Biochemist: The target is a Uma2 family endonuclease from a Phycisphaerae bacterium.

Its sequence: MGPPAEKRLYSIAEYLKLEEKAKDKHEFHDGEILAMAGGSYEQSRIKTNLIVALGNRLRRGPCAPLDSDMRIRIHRRVDYVYPDASILCGPPEFDPDDRKRTTIVNPRVIFEVLSDSTEAHDRGEKFSLYREIPTMQEYVLISQRRPRVEVFYRQDDGSWLLTHFSELTAVARLRSVEIDLPLAELYTGVDFNPDPGVQHSAASAK

The starting minibinder: MRLHYSRIDENTEEFILEDGGSILRIRYTRDDDDDDGSSTWKLVVLSDDDFNSEDESLAFNFVFAFIERR

Modelled complex:
Amino acid sequence: MGPPAEKRLYSIAEYLKLEEKAKDKHEFHDGEILAMAGGSYEQSRIKTNLIVALGNRLRRGPCAPLDSDMRIRIHRRVDYVYPDASILCGPPEFDPDDRKRTTIVNPRVIFEVLSDSTEAHDRGEKFSLYREIPTMQEYVLISQRRPRVEVFYRQDDGSWLLTHFSELTAVARLRSVEIDLPLAELYTGVDFNPDPGVQHSAASAK
Amino acid sequence: MRLHYSRIDENTEEFILEDGGSILRIRYTRDDDDDDGSSTWKLVVLSDDDFNSEDESLAFNFVFAFIERR
């Protein structure tokens, strides 16, 4: 069932109809429907810590965090994605092809918690895609393998300022929403060297 | 596709990708202000409108790997 299977290209309408009925999330990339992999315990902890940290800092302002169930359409391409988190400022703008208020087009910030197996590949592909979103001012990558947050900040001249934060004591500044995210808070309860083998041989054989 | 790397000066490096007459230029300049435990680069990306998106993704992967090792 891998990627070498013969291509089937779907229209946007077909994807949206299928996704409405699906049990699991799928991204859409120029006619291709791709299942999203499940995440690790550590990734789930980071995503939860992130949403809590964002909620506490954005509570009464014009911006709000959105979780990984918020679908985003990239206007200049034919892609539908589910980032691990996003920040929306002001009213949502919805994708005209999706009339159910389930797809926005105007995030200000996008967050991705990097997988431990495809980290390098995901960084370039995701940046190339997300920078096409004209409202996006910041793109934030969070490693699950070590304390590391990377912030891409879009500048007025079209360049990007890339800042790396590499210690638990560091504080990542998100300039577009004027908040500070301490790495220690994002990584609360995260084990960077989890024991992968303790319980796997006892799994049921379903 | 052809990839050119050059060091412009002690803080600035550049990748240029050529594919079928289309050009993608990625220049990054280290702005080292690590008093707060951070490292910063300014990234300038200029591409022809018809540059292939898969090649663009590959170029960013190369650049980010170089930056990470710095």

Structural biologist: Every structure and outcome here comes from comparing computed models, not from measurement.

Biochemist: On the binder's fourth strand, L43 rests against target F127 and W160 and pairs backbones with W160. On its helix, N61 hydrogen-bonds to the backbone of target G124. Would L43->N + N61->E tighten or loosen the grip?

Structural biologist: Loosen it greatly, by prediction, leaving no reliable binding arrangement. A polar group against aromatic rings could be costly, as could a carboxylate replacing the amide, but their effects can't be separated.

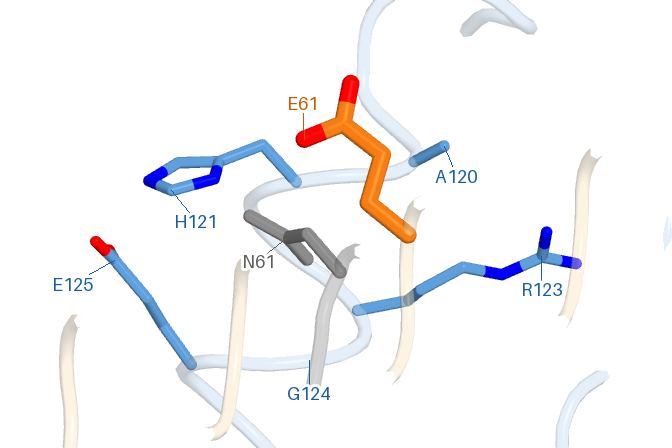
N61->E near target G124 and E125, with the old side chain gray, the new one orange and target residues blue. Dashes in these pictures mark polar contacts in a single prediction; the text counts only contacts that most of the models share.

Biochemist: Binder S39, on the strand, pairs backbones with target H164, and S57, on the helix, touches target E125. Might S39->E + S57->Q bind more poorly?

Structural biologist: Yes, far poorer binding is expected. The binder's placement becomes uncertain, so there are no dependable contacts to explain why.

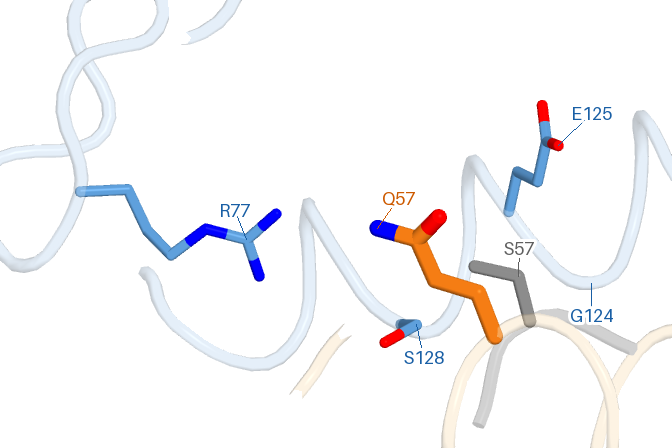
S57->Q beside target G124, E125 and S128.

Biochemist: Binder F60 lies against G124, F127, S128 and R131 on the target's helix. Is F60->W a help, a hindrance or neither?

Structural biologist: A large predicted hindrance, with no convincing complex. Target G124 has no side chain and probably leaves a hollow that suits a phenyl ring but not the larger indole.

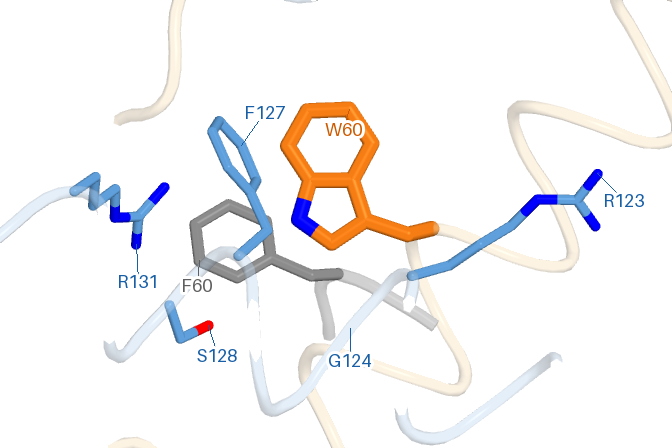
F60->W among target G124, F127, S128 and R131.

Biochemist: On the binder strand, K42 forms a salt bridge with target D157 and touches S159, while binder S57 meets target E125. Is K42->Y + S57->Y an improvement or a regression over the running best?

Structural biologist: A severe regression in the models, which can't place this mutant confidently. Losing the charge pair or crowding the helix with a ring could each be responsible.

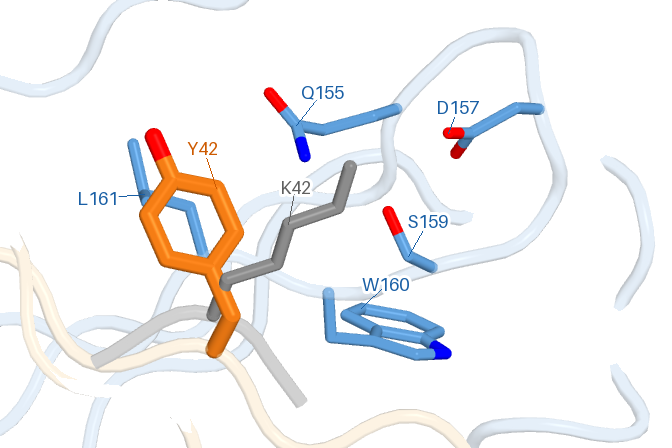
K42->Y overlaid on the earlier pose, near target D157 and S159.

Biochemist: On the binder helix, E56 hydrogen-bonds to target S128 and forms a salt bridge with R131, though acidic E132 is close. Verdict on E56->F?

Structural biologist: Strongly detrimental to predicted binding, with no clear docking position. Phenylalanine can make neither polar interaction, which presumably outweighs any relief from repulsion.

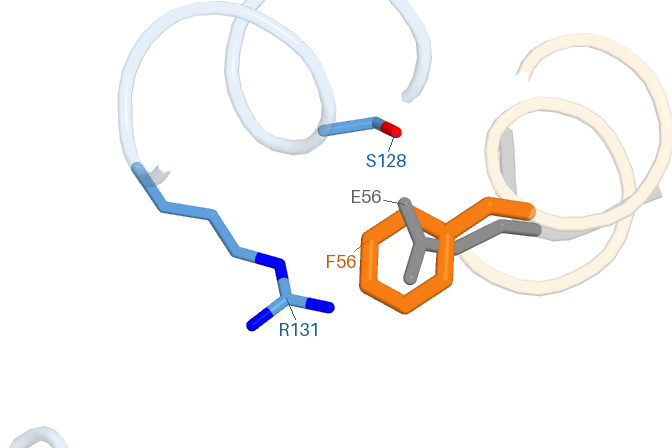
E56->F overlaid on the earlier pose, beside target S128 and R131.

Biochemist: Binder N61 bonds to target G124, and a turn along, F64 nestles among target R123, G124, F127 and F152. Would N61->D + F64->V tighten or loosen the grip?

Structural biologist: It should loosen it drastically, and no trustworthy complex emerges. Valine is probably too short to fill the ring's space, though the added charge at 61 may also hurt.

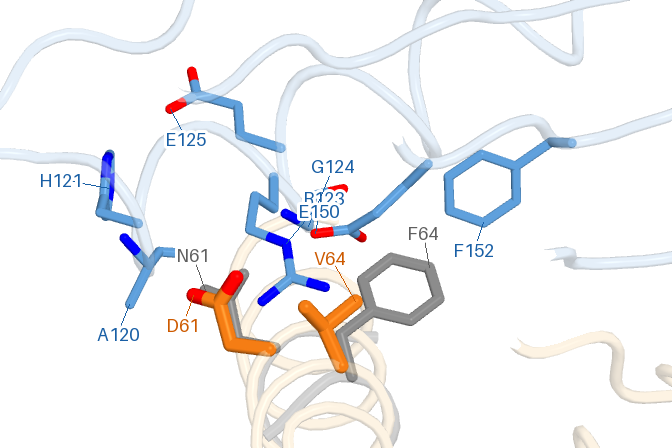
N61->D + F64->V overlaid on the earlier pose, near target R123, G124 and F152.

Biochemist: Binder K42 and E56 pair with the opposite charges of target D157 and R131. Might K42->M + E56->G be expected to bind more poorly?

Structural biologist: Yes, it should bind much more poorly, and its position is unresolved. Neither replacement can form a salt bridge, and glycine may also destabilize the helix.

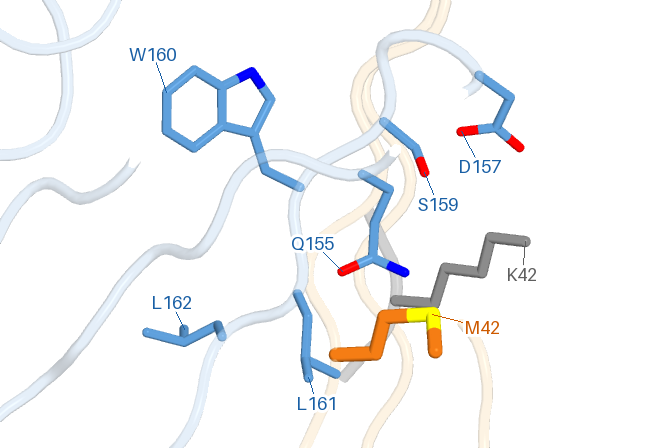
K42->M near target D157, S159 and L161.

Biochemist: Binder F64 sits against target F127 and F152. What is your verdict on F64->N alone: help, hindrance or neither?

Structural biologist: A major hindrance, as modelled, without a credible bound structure. A small polar amide seems a poor match for this aromatic patch. Like the valine mutant, it suggests that the large ring matters.

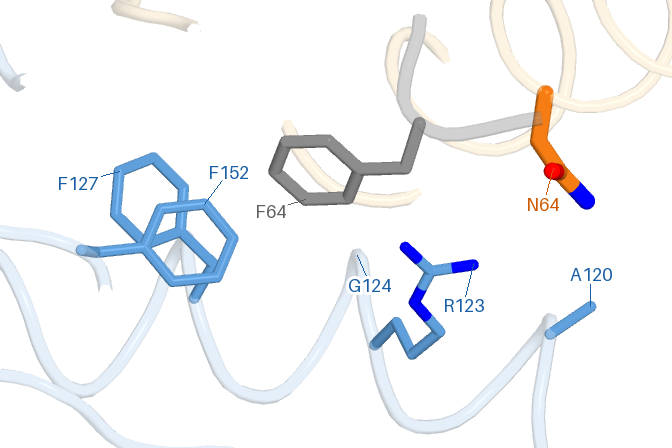
F64->N overlaid on the earlier pose, among target R123, F127 and F152.

Biochemist: Binder S39 meets target H164 through its backbone. Is S39->R an improvement or a regression?

Structural biologist: A predicted improvement, so it replaces the starting design as the running best. The backbone bond stays. Elsewhere, binder K42 gains contact with target L161, binder F64 reaches target L162, and binder E68 forms a salt bridge with target R148. The arginine itself finds no new partner, so the benefit may be indirect.

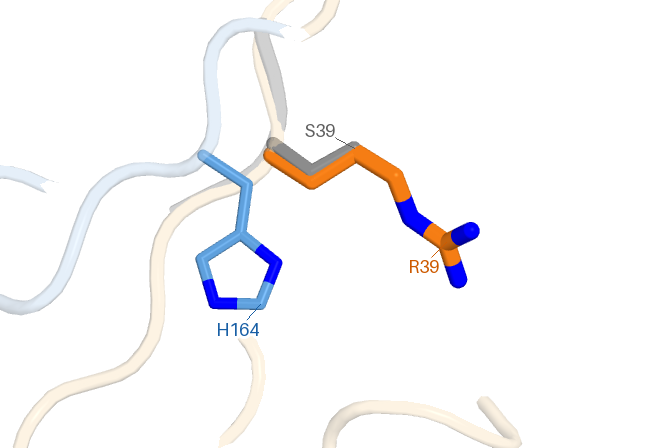
S39->R beside target H164.

Biochemist: Binder K42 now touches target D157, S159 and L161, and binder N61 still bonds to target G124. Verdict on K42->S + N61->T?

Structural biologist: Highly detrimental in the predictions, which settle on no firm arrangement. Both replacements are polar, but they may be too short to reach the old partners, and serine lacks lysine's charge.

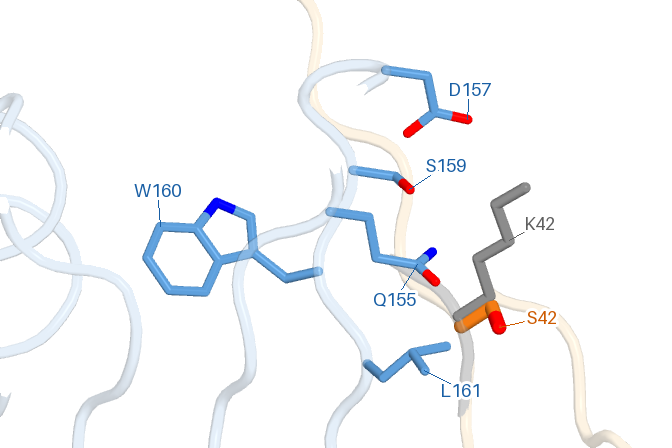
K42->S overlaid on the earlier pose, near target D157, S159 and L161.

Biochemist: Binder R39 pairs backbones with target H164, while binder E56 engages target S128, R131 and, in this model, R77. Would R39->Y + E56->Q tighten or loosen the grip?

Structural biologist: A much looser grip is expected, with the docking left uncertain. Glutamine keeps glutamate's shape but can't make salt bridges. That may matter, but the helpful arginine at 39 disappears too.

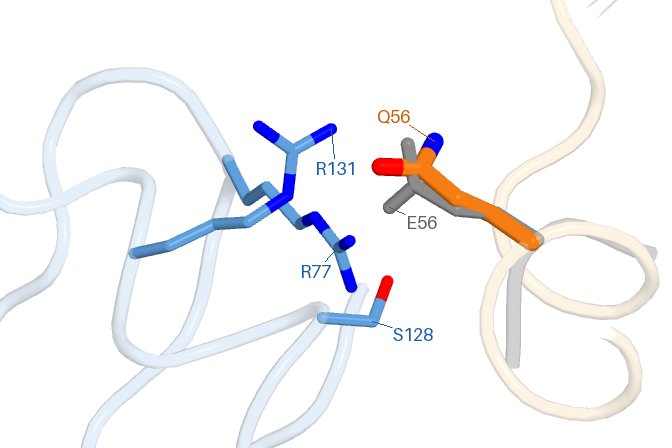
E56->Q overlaid on the earlier pose, near target R77, S128 and R131.

Biochemist: On the binder helix, S53 only grazes target R77 and S128, and S57 leans on target E125. Might S53->R + S57->G bind more poorly?

Structural biologist: No, it is predicted to bind better and becomes the running best. R53 forms a salt bridge with target E132 and lies against R77 despite their like charges. G57 makes little contact. Binder N61 now presses on target G124 and bonds to the backbone of E125, while binder F64 loses target L162. The new charge pair may help, or glycine may let the helices approach more closely.

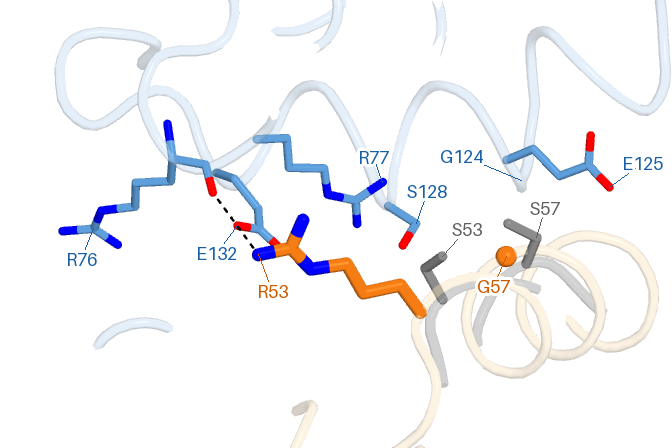
S53->R + S57->G near target R77, E125, S128 and E132.

Biochemist: Binder K42 and E56 retain their salt bridges to target D157 and R131. Is K42->N + E56->Y a help, a hindrance or neither?

Structural biologist: A serious hindrance to computed binding, and no well-defined complex remains. Once again both charges are gone, which is a plausible cause.

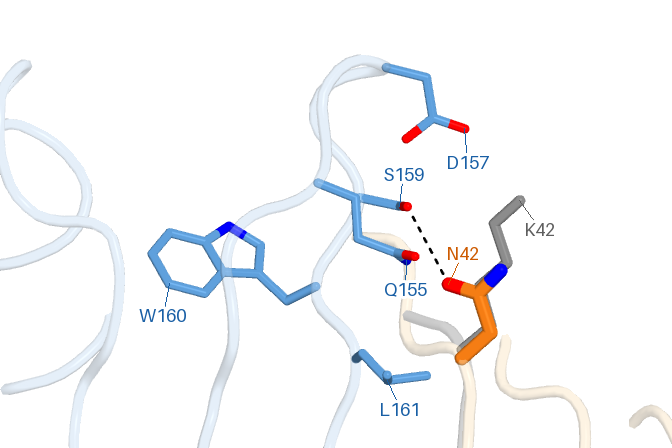
K42->N near target Q155, D157 and S159.

Biochemist: Binder F60 still covers target G124, F127, S128 and R131. Is F60->R an improvement or a regression?

Structural biologist: A steep predicted regression, with no secure placement. Arginine would put a positive charge on a partly nonpolar surface beside target R131. Together with tryptophan, it suggests that both size and chemistry are constrained here.

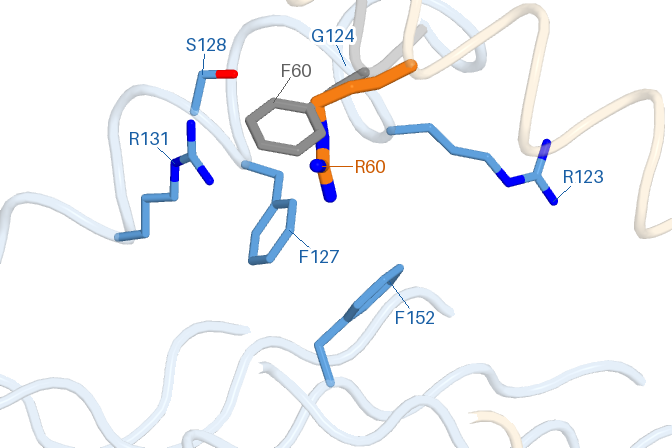
F60->R among target G124, F127 and R131.

Biochemist: Near the end of the binder helix, I67 has no consistent partner, while E68 forms salt bridges with target R123 and R146 and touches R148. Verdict on I67->V + E68->D?

Structural biologist: Detrimental, the models suggest. V67 likewise has no lasting contact, and D68 pairs with target R123 and R148 but loses R146. Binder K42 also slips off target L161. Aspartate's shorter reach may contribute, as may valine's weaker preference for helices.

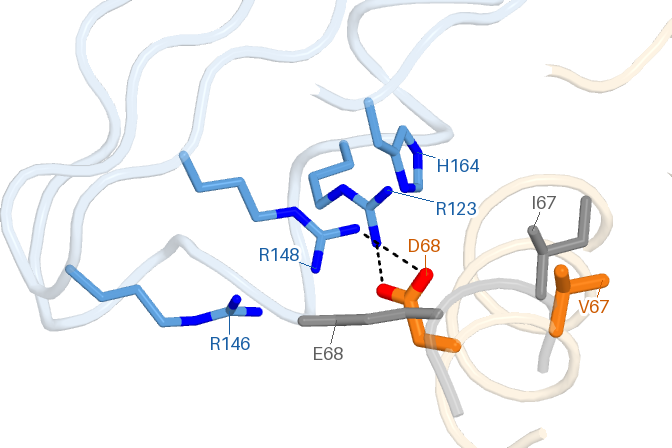
I67->V + E68->D near target R123, R146 and R148.

Biochemist: Binder S38, on the strand, touches target F165, and binder E68 faces those same arginines. Would S38->V + E68->L tighten or loosen the grip?

Structural biologist: Tighten it, by prediction, making this the running best. V38 rests on target F165, and L68 lies against target R123 and H164, giving up the salt bridges. Binder G37 gains hydrogen bonds to target S166, and binder L43 shifts from target F127 to F152. Valine may steady the strand, and leucine may bury more nonpolar surface, but neither can be credited alone.

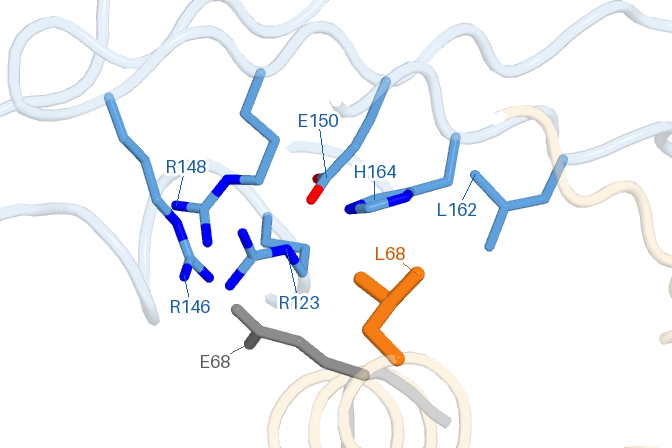
E68->L near target R123, R146, R148 and H164.

Biochemist: In the binder loop, G37 now bonds to target S166, and binder R39 both pairs with and lies against target H164. Might G37->A + R39->S bind more poorly?

Structural biologist: Yes, poorer binding is expected. The backbone bonds survive and A37 adds contact with target E167, but S39 no longer leans on target H164. That fits the earlier preference for arginine, although losing glycine's flexibility could also count.

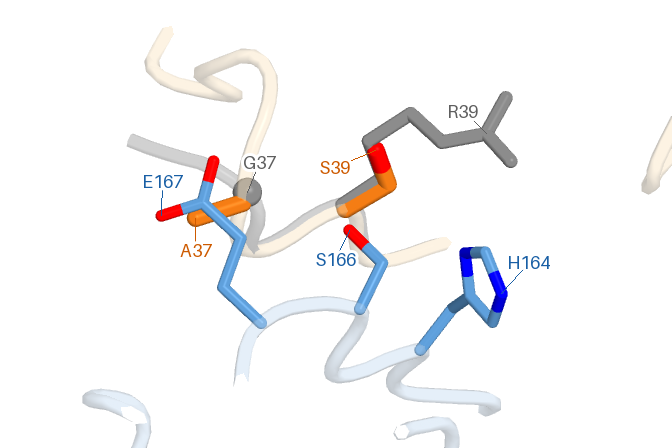
G37->A + R39->S beside target H164, S166 and E167.

Biochemist: Binder E56 holds target S128 and R131, while binder G57 just brushes target G124, E125 and S128. Is E56->G + G57->P a help, a hindrance or neither?

Structural biologist: A predicted hindrance. G56 has no stable contact, while P57 sits against target G124, E125 and S128. Binder V45 and D48 pick up target R131, but binder F60 loses target F127 and binder R53 leaves target R77. Glycine and proline may distort the helix, with the new contacts only partly compensating.

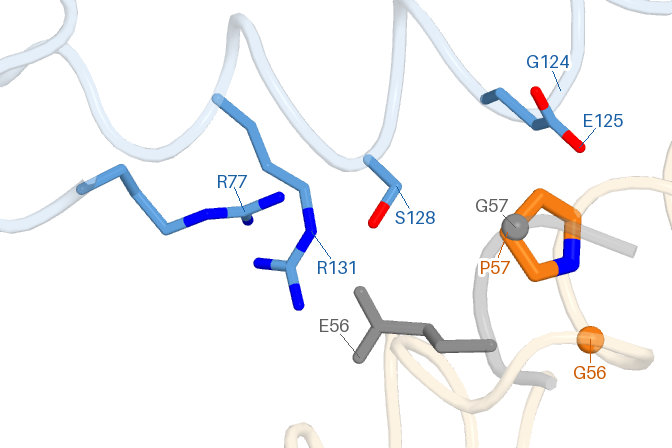
E56->G + G57->P near target G124, E125, S128 and R131.

Biochemist: Which design comes out best overall?

Structural biologist: The one carrying S38->V + S39->R + S53->R + S57->G + E68->L, which has a confidently modelled interface and is predicted to bind far better than the start.

Its sequence: MRLHYSRIDENTEEFILEDGGSILRIRYTRDDDDDDGVRTWKLVVLSDDDFNREDEGLAFNFVFAFILRR

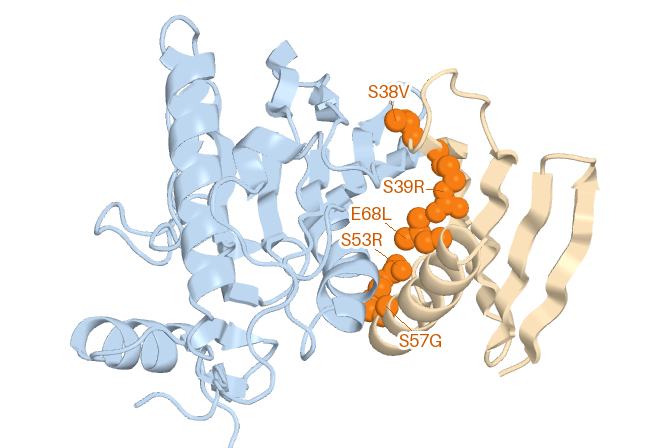
The whole final complex, with the target pale blue, the binder pale orange and side chains that differ from the start as orange spheres.

Biochemist: So what does this target want from a binder?

Structural biologist: The predictions favor a strand and adjoining loop that pair backbones with target W160 through S166, and a helix that sets F60 and F64 against the patch around target G124 and F127. They favor arginine over serine at binder position 39, and glutamate at 56 facing target S128 and R131.

Evidence from paired mutations is less certain. It favors keeping binder K42 for target D157, a hydrophobic L43 against target W160, and the N61 amide for the target's helix backbone. It also supports arginine at binder position 53 with glycine at 57, and nonpolar valine at 38 with leucine at 68.

The predictions argue against a larger ring or a positive charge at binder position 60, small side chains at 64, and removing the charges at 42 and 56.